# Designing a nanobody against FlgN

The target is FlgN, a flagella synthesis protein from Vibrionaceae. The site is a helical surface that mixes acidic, polar and nonpolar side chains.

Target sequence: MSDETLTFEQQLSAQAEDVNALLDVMQAEISAIASRKATDIDALAKQKLALINAIRQRDQFLARCPELAAPSDETKEQIINIQDVLTQCHQQNENNGIALQRAQLSMHKLRNLFQEATGKSEMTYDSEGQASGSRTLGTNIKA

Starting nanobody (VHH): QVQLQESGGGLVQPGGSLRLSCAASGTTLSNHAMGWYRQAPGKERELVASIVTRGIIYYAESVEGRFTISRDNVKNTLYLQMNSLKPEDTAMYYCRDMRSNSWGQGTQVTVSS

Structure prediction before any mutation:
């Protein structure tokens, strides 16, 4: 993944592809959460993190490119489209996190009821449904 | 409309190999997040392998090292190469396009000891 062999336009196109793939994965993730398929949720979250990391690394590269000082109309349109998709990703990721937390709380409540019958209580389960790491492309997307 | 058609399943002995294909029509898969899922009798459908743009790939722990997902953009086809097959790999295998949330009809893989 050497940035020396790709043009600015190729990097921008790759960024557009990656943000759309991220949205694809997040939409599959919400379906897995709704169906309570825990192994699928874990698998999709790992792919989500890999994509977010790739997008963040390319964002840092693109931010230093001189082409951004005087972008063509086509480049402006591509950047607007990328930012729009990232906004959708951010909203979808927040929705997925809320849905996951609610699913985990339901299982936690049931587990606590069994543990109270045996005389033990379960402490709060770490239910953070967001991927780790802060990302920035001007929209502060988080994994 | 997006249509996906799996093929390549069959009956095989443990340790054998099969290659599954998923041919797509109505869309170009080259930039779509795609996955292979399987559903064994009495179990829920589970993600086995997925591929997104630029070669970011996931494998379920149960198949890592034995299965290989790949995509041929010219043929618009997703593949799953399955080696060292085990009886627990017996399932209906489905191809999924995550962009359109489209599924194929499935292809049966049976590994008989």

All structures and binding outcomes here come from a model, and none has been measured. Each step changes the parent, the best design so far. Residues are numbered sequentially along each chain, without an antibody numbering scheme.

## 1. S50A + I56V

In the binder's CDR2, S50 hydrogen-bonds to target Q47, and I56 rests against target A50 and L51. Predicted affinity decreases sharply, and the model finds no reliable pose. The lost hydroxyl, the smaller nonpolar surface or both may be responsible.

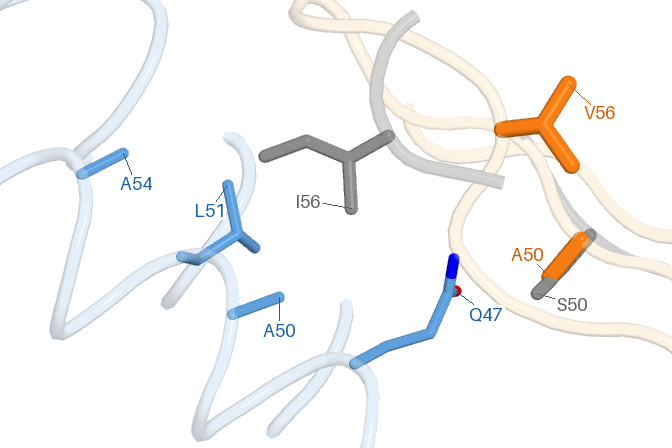
S50A + I56V laid onto the parent's pose near target Q47, A50 and L51, with old side chains gray, new ones orange and target residues blue. In every panel, a dashed line is a polar contact in that particular model; the text goes by what most predictions agree on, which may be fewer bonds.

## 2. T53E + Y58L

Binder T53 grazes target D18 and A21, while Y58, also in CDR2, lies against target A43 and Q47. The variant is far less likely to bind, by the model, and has no dependable placement. Glutamate may repel target D18, and leucine gives up a broad aromatic face.

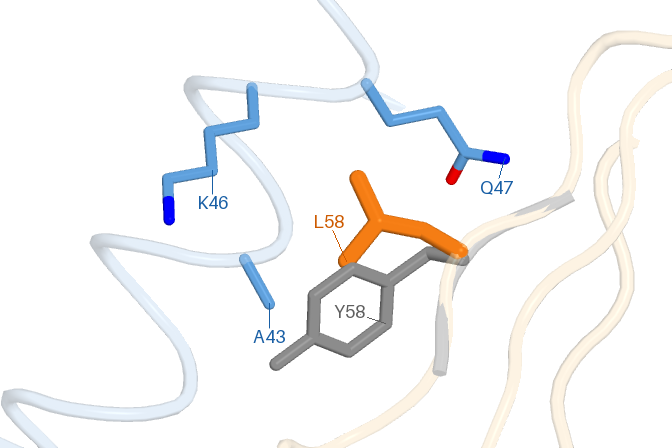
Y58L beside target A43, K46 and Q47.

## 3. H32M

H32, in the binder's CDR1, makes only marginal contact with target D24. Predicted binding is improved, and the variant becomes the parent.

Methionine is equally peripheral, so its own contacts do not explain the gain. Elsewhere, binder framework residue Y37 replaces binder L47 in hydrogen-bonding to target D40, and binder S50 adds a backbone hydrogen bond to target Q47. Some packing on target D24 and L51 is lost, suggesting that the interface resettles.

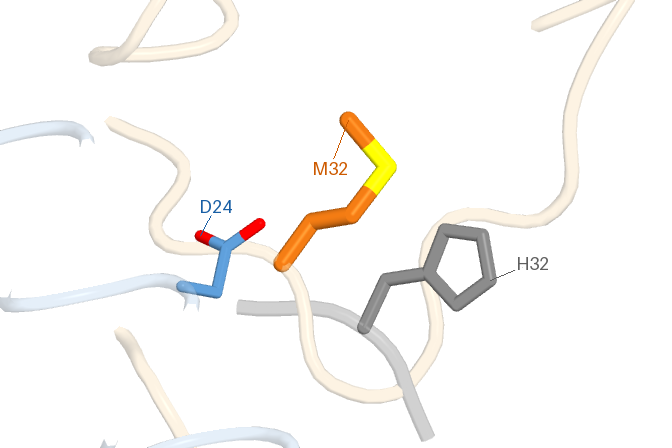
H32M beside target D24.

## 4. V52T

Binder V52, in CDR2, sits against target V25 and Q47. With threonine, the design is predicted to bind much more weakly and yields no trustworthy pose. The two side chains are similar in shape, so the likely cost is burying a hydroxyl against a largely nonpolar patch.

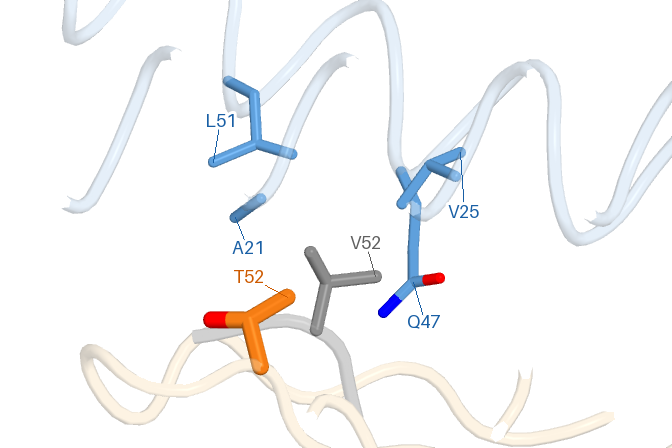
V52T among target A21, V25, Q47 and L51.

## 5. M32Y + R96N

Binder M32 brushes target D24, and R96 in CDR3 forms a salt bridge with target D40, close to the like-charged target K37. The pair underperforms badly in silico.

Tyrosine stays peripheral, and asparagine makes no lasting contact. Binder Y37 also lets go of target D40, and binder A33 loses its backbone hydrogen bond to target D24. The missing salt bridge is a plausible cause, although this step does not separate the changes.

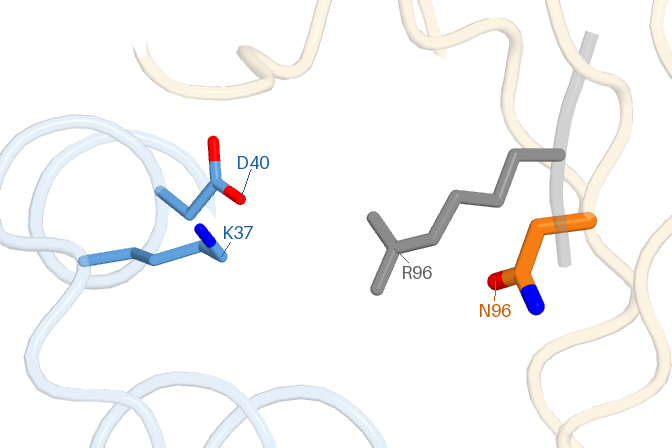
R96N near target K37 and D40.

## 6. M32K + T53S

Binder M32 lies at the edge of target D24, and binder T53 leans on target A21. Predicted affinity increases, and both changes are carried forward.

Lysine settles against target D24, while serine hydrogen-bonds to target D18. A positive charge and a small hydrogen-bond donor both suit this acidic stretch, so either may contribute.

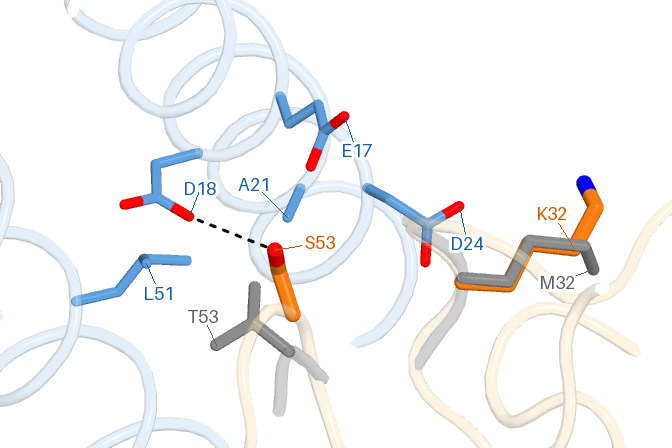
M32K + T53S with target D18, A21 and D24.

## 7. S50Y

Binder S50 now holds target Q47 through both side-chain and backbone hydrogen bonds. Tyrosine greatly reduces predicted binding, leaving no reliable pose. Its ring is probably too bulky for the space that serine occupies.

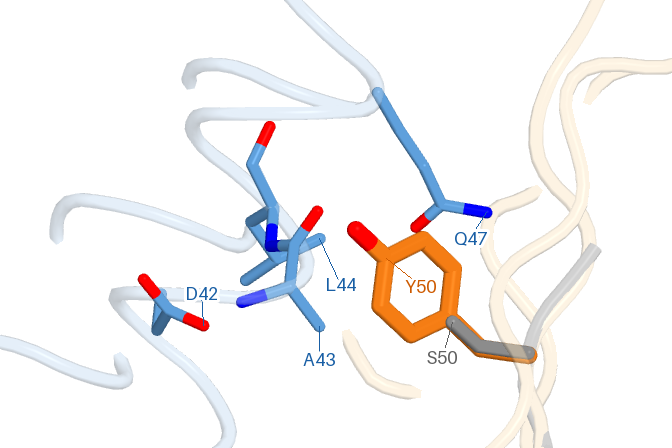
S50Y laid onto the parent's pose near target A43, L44 and Q47.

## 8. Y58N

The ring of binder Y58 covers target A43 and Q47. With asparagine, predicted affinity decreases steeply, and the model cannot place the binder with confidence. A short amide probably cannot replace the ring's packing surface.

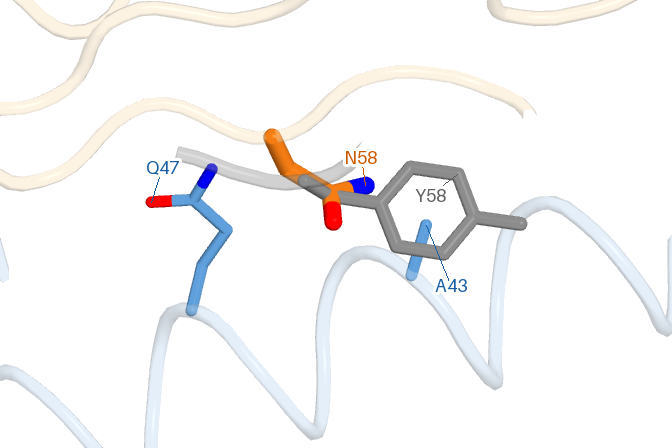
Y58N beside target A43 and Q47.

## 9. S50G

This change removes the side chain through which binder S50 bonds to target Q47. By the model, the variant is much less likely to bind, and its pose is uncertain. Glycine adds no bulk, so the lost hydroxyl or a looser backbone is the likely cause.

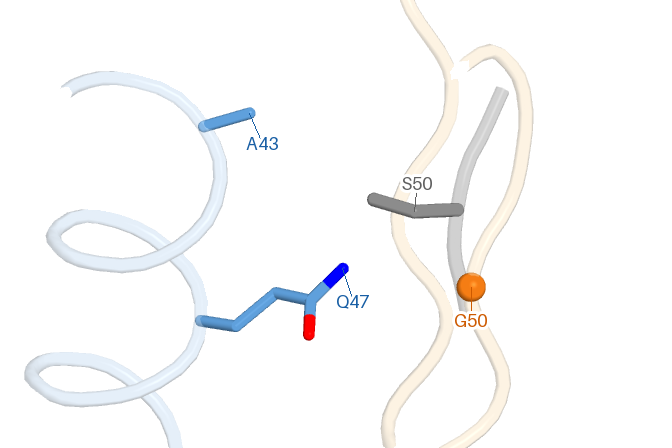
S50G beside target A43 and Q47.

## 10. K32L + S50D

Binder K32 contacts target D24, and binder S50 bonds to target Q47. Predicted binding is strongly reduced, with no dependable pose. Leucine removes a charge suited to its acidic neighbor, while aspartate may bury a charge in a confined space. Every variant that replaces binder S50 fares similarly, suggesting a need for its small, neutral hydroxyl.

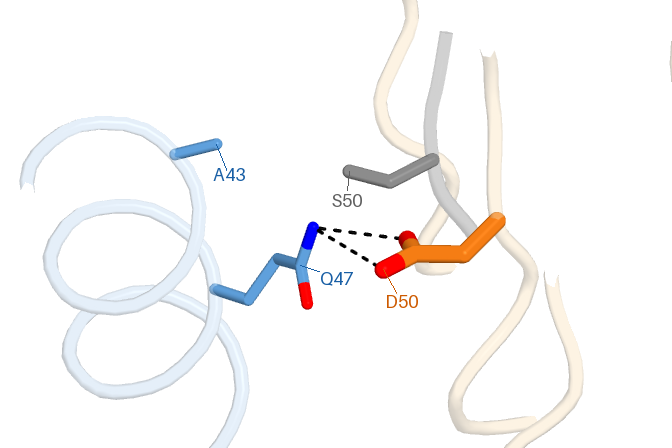
S50D beside target A43 and Q47.

## 11. A33V + R99S

Binder A33, in CDR1, makes a backbone hydrogen bond to target D24. R99, in CDR3, forms a salt bridge with that aspartate, hydrogen-bonds to target Q27 and S31, and touches target A28. The variant outperforms the parent in silico and replaces it.

Valine keeps the backbone bond and adds packing against target D24, V25 and L44. Serine hydrogen-bonds to target D24 and still touches Q27 and A28, while binder K32 takes over the salt bridge. Fuller nonpolar packing with the charge pairing preserved may explain the gain, though neither change is tested alone.

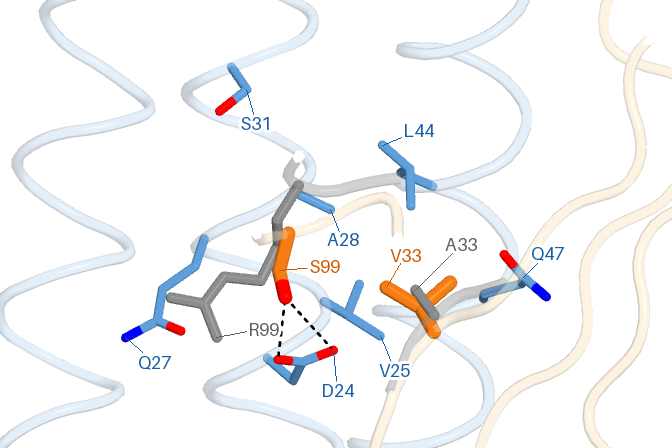
A33V + R99S with target D24, V25, Q27, A28 and L44.

## 12. R54Q

Binder R54, in CDR2, forms salt bridges with target E17 and D18 but lies near target R58. Predicted binding is essentially unchanged, and the parent stays. Glutamine makes no persistent contact, so arginine's attractions may be offset by repulsion and the cost of shedding water.

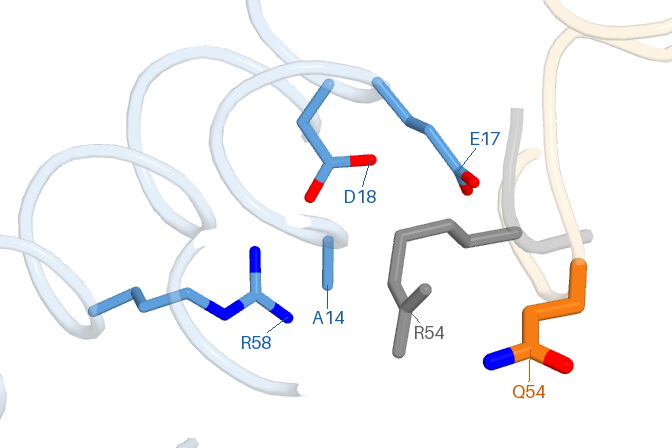
R54Q near target E17, D18 and R58.

## 13. R54Q + M98R

Binder R54 pairs with target E17 and D18, while M98 in CDR3 rests on target L44. The variant is predicted to bind more weakly.

Glutamine touches target D18. The new arginine still meets target L44 and bonds to the backbone of target D40, but binder V33 loses its contact with that leucine. Since R54Q alone is neutral, the likely cost is M98R, which puts a charge on a nonpolar patch.

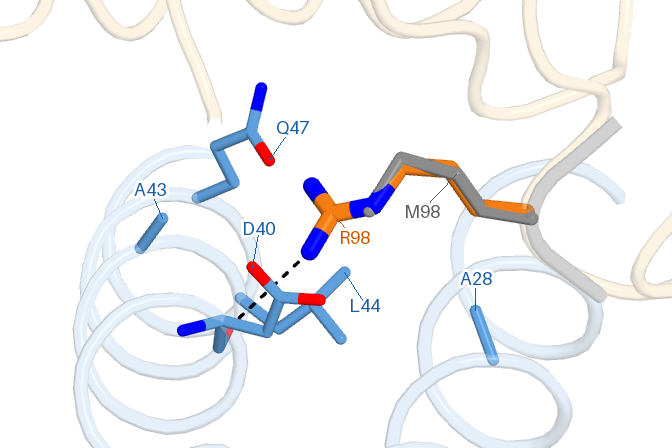
M98R near target A28, D40 and L44.

## 14. R54Q + M98W

The same change at binder R54 now accompanies tryptophan in place of the methionine on target L44. Predicted affinity decreases.

Glutamine only skims the target. Tryptophan reaches target A28, D40 and L44, while binder S99 loses its packing on target D24. The rigid ring may disturb its neighbors in a way that flexible methionine does not.

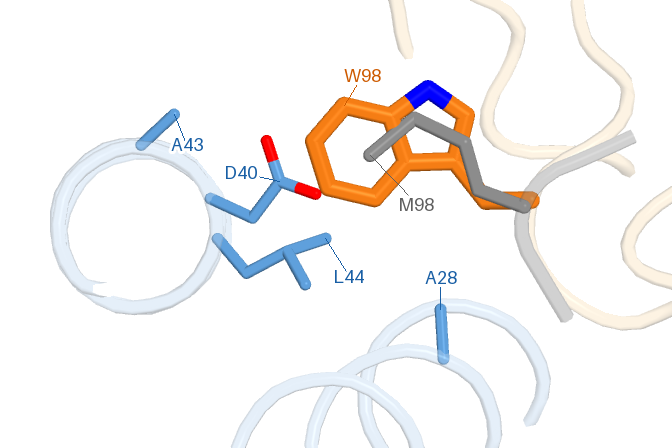
M98W among target A28, D40, A43 and L44.

## 15. S99Y

Binder S99 hydrogen-bonds to target D24 and also touches target Q27 and A28. The tyrosine variant underperforms in silico. It keeps the latter two contacts but loses the aspartate, probably because its hydroxyl sits too far from the backbone.

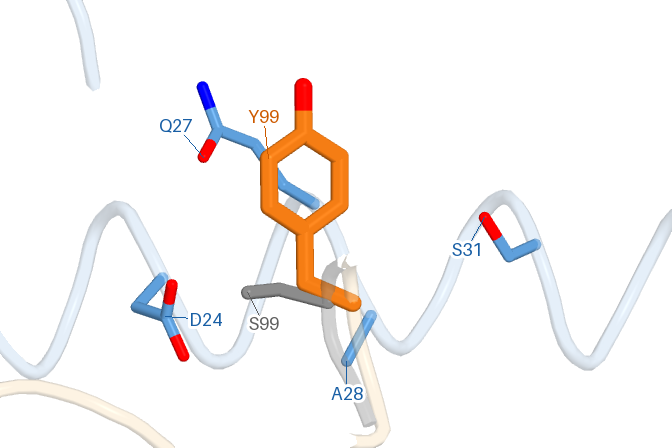
S99Y near target D24, Q27 and A28.

## 16. K32R + V52I

Binder K32 pairs with target D24, and binder V52 nestles against target V25, Q47 and L51. Predicted binding is reduced.

Arginine keeps the salt bridge but loses lysine's packing, and isoleucine retains valine's partners. Binder V33 shifts from target L44 to A28, and binder N31 and S99 lose packing contacts. Added bulk at either position may unsettle the fit.

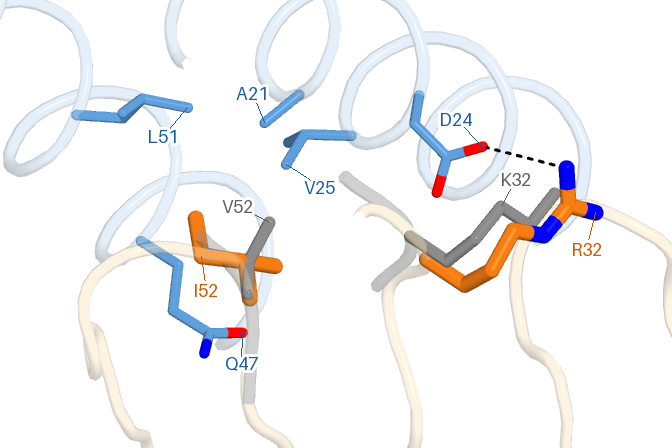
K32R + V52I with target D24, V25, Q47 and L51.

## 17. K32R + Y58L

Binder K32 forms its salt bridge with target D24, and binder Y58 lies across target A43 and Q47. The variant is less likely to bind, by the model.

These contacts survive and leucine also reaches target K46, but binder I56 loses a backbone hydrogen bond to target Q47. Leucine may be an imperfect substitute for the flat ring, although K32R could share the cost.

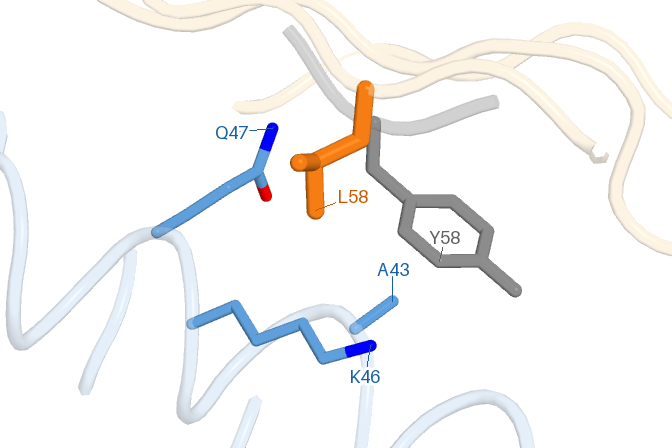
Y58L beside target A43, K46 and Q47.

## 18. R96G

Binder R96 forms a salt bridge with target D40. With glycine, the design is predicted to bind far more weakly. The position loses steady contact, and binder N31 and S99 lose packing on target N20 and D24, respectively. The salt bridge probably anchors CDR3, consistent with step 5, though glycine may also loosen the loop.

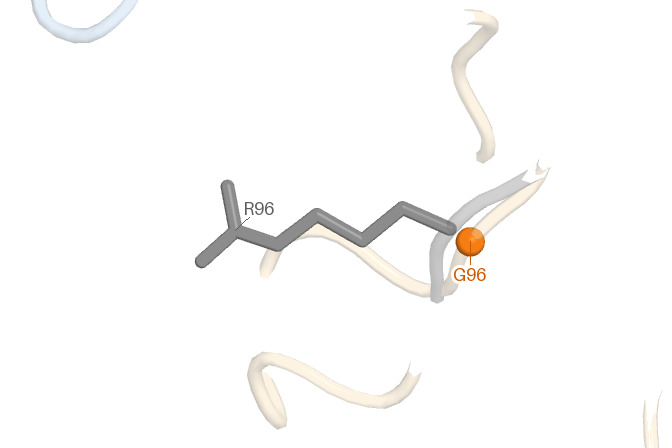
R96G with the parent laid onto the new pose and no target residue close enough to be drawn.

## The resulting design and what FlgN favors

The best design is that of step 11, carrying H32K + A33V + T53S + R99S relative to the start. It far outperforms the starting nanobody in silico, and its interface is predicted with confidence.

Final sequence: QVQLQESGGGLVQPGGSLRLSCAASGTTLSNKVMGWYRQAPGKERELVASIVSRGIIYYAESVEGRFTISRDNVKNTLYLQMNSLKPEDTAMYYCRDMSSNSWGQGTQVTVSS

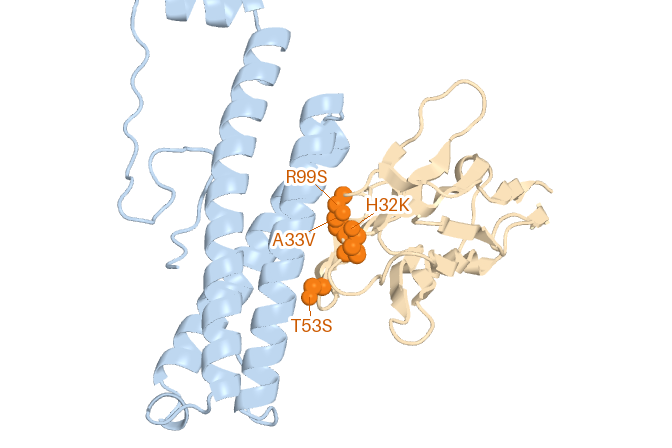
The final complex, with the target pale blue, the binder pale orange and side chains that differ from the start as orange spheres.

Around target Q47, the predictions favor a closely fitted CDR2: a small hydroxyl at binder position 50, a compact nonpolar side chain at 52 and an aromatic ring at 58. Valine at binder position 33 and flexible methionine at 98 cover the nonpolar patch at target V25 and L44.

Among the acidic residues, the predictions pair target D40 with binder R96, target D24 with binder K32 and S99, and target D18 with binder S53. Salt bridges differ in value, since binder R96 appears critical while R54 appears dispensable. The model disfavors replacing binder S50, Y58 or R96, adding polarity at 52, placing a positive charge at 98, and introducing large rings at 98 or 99.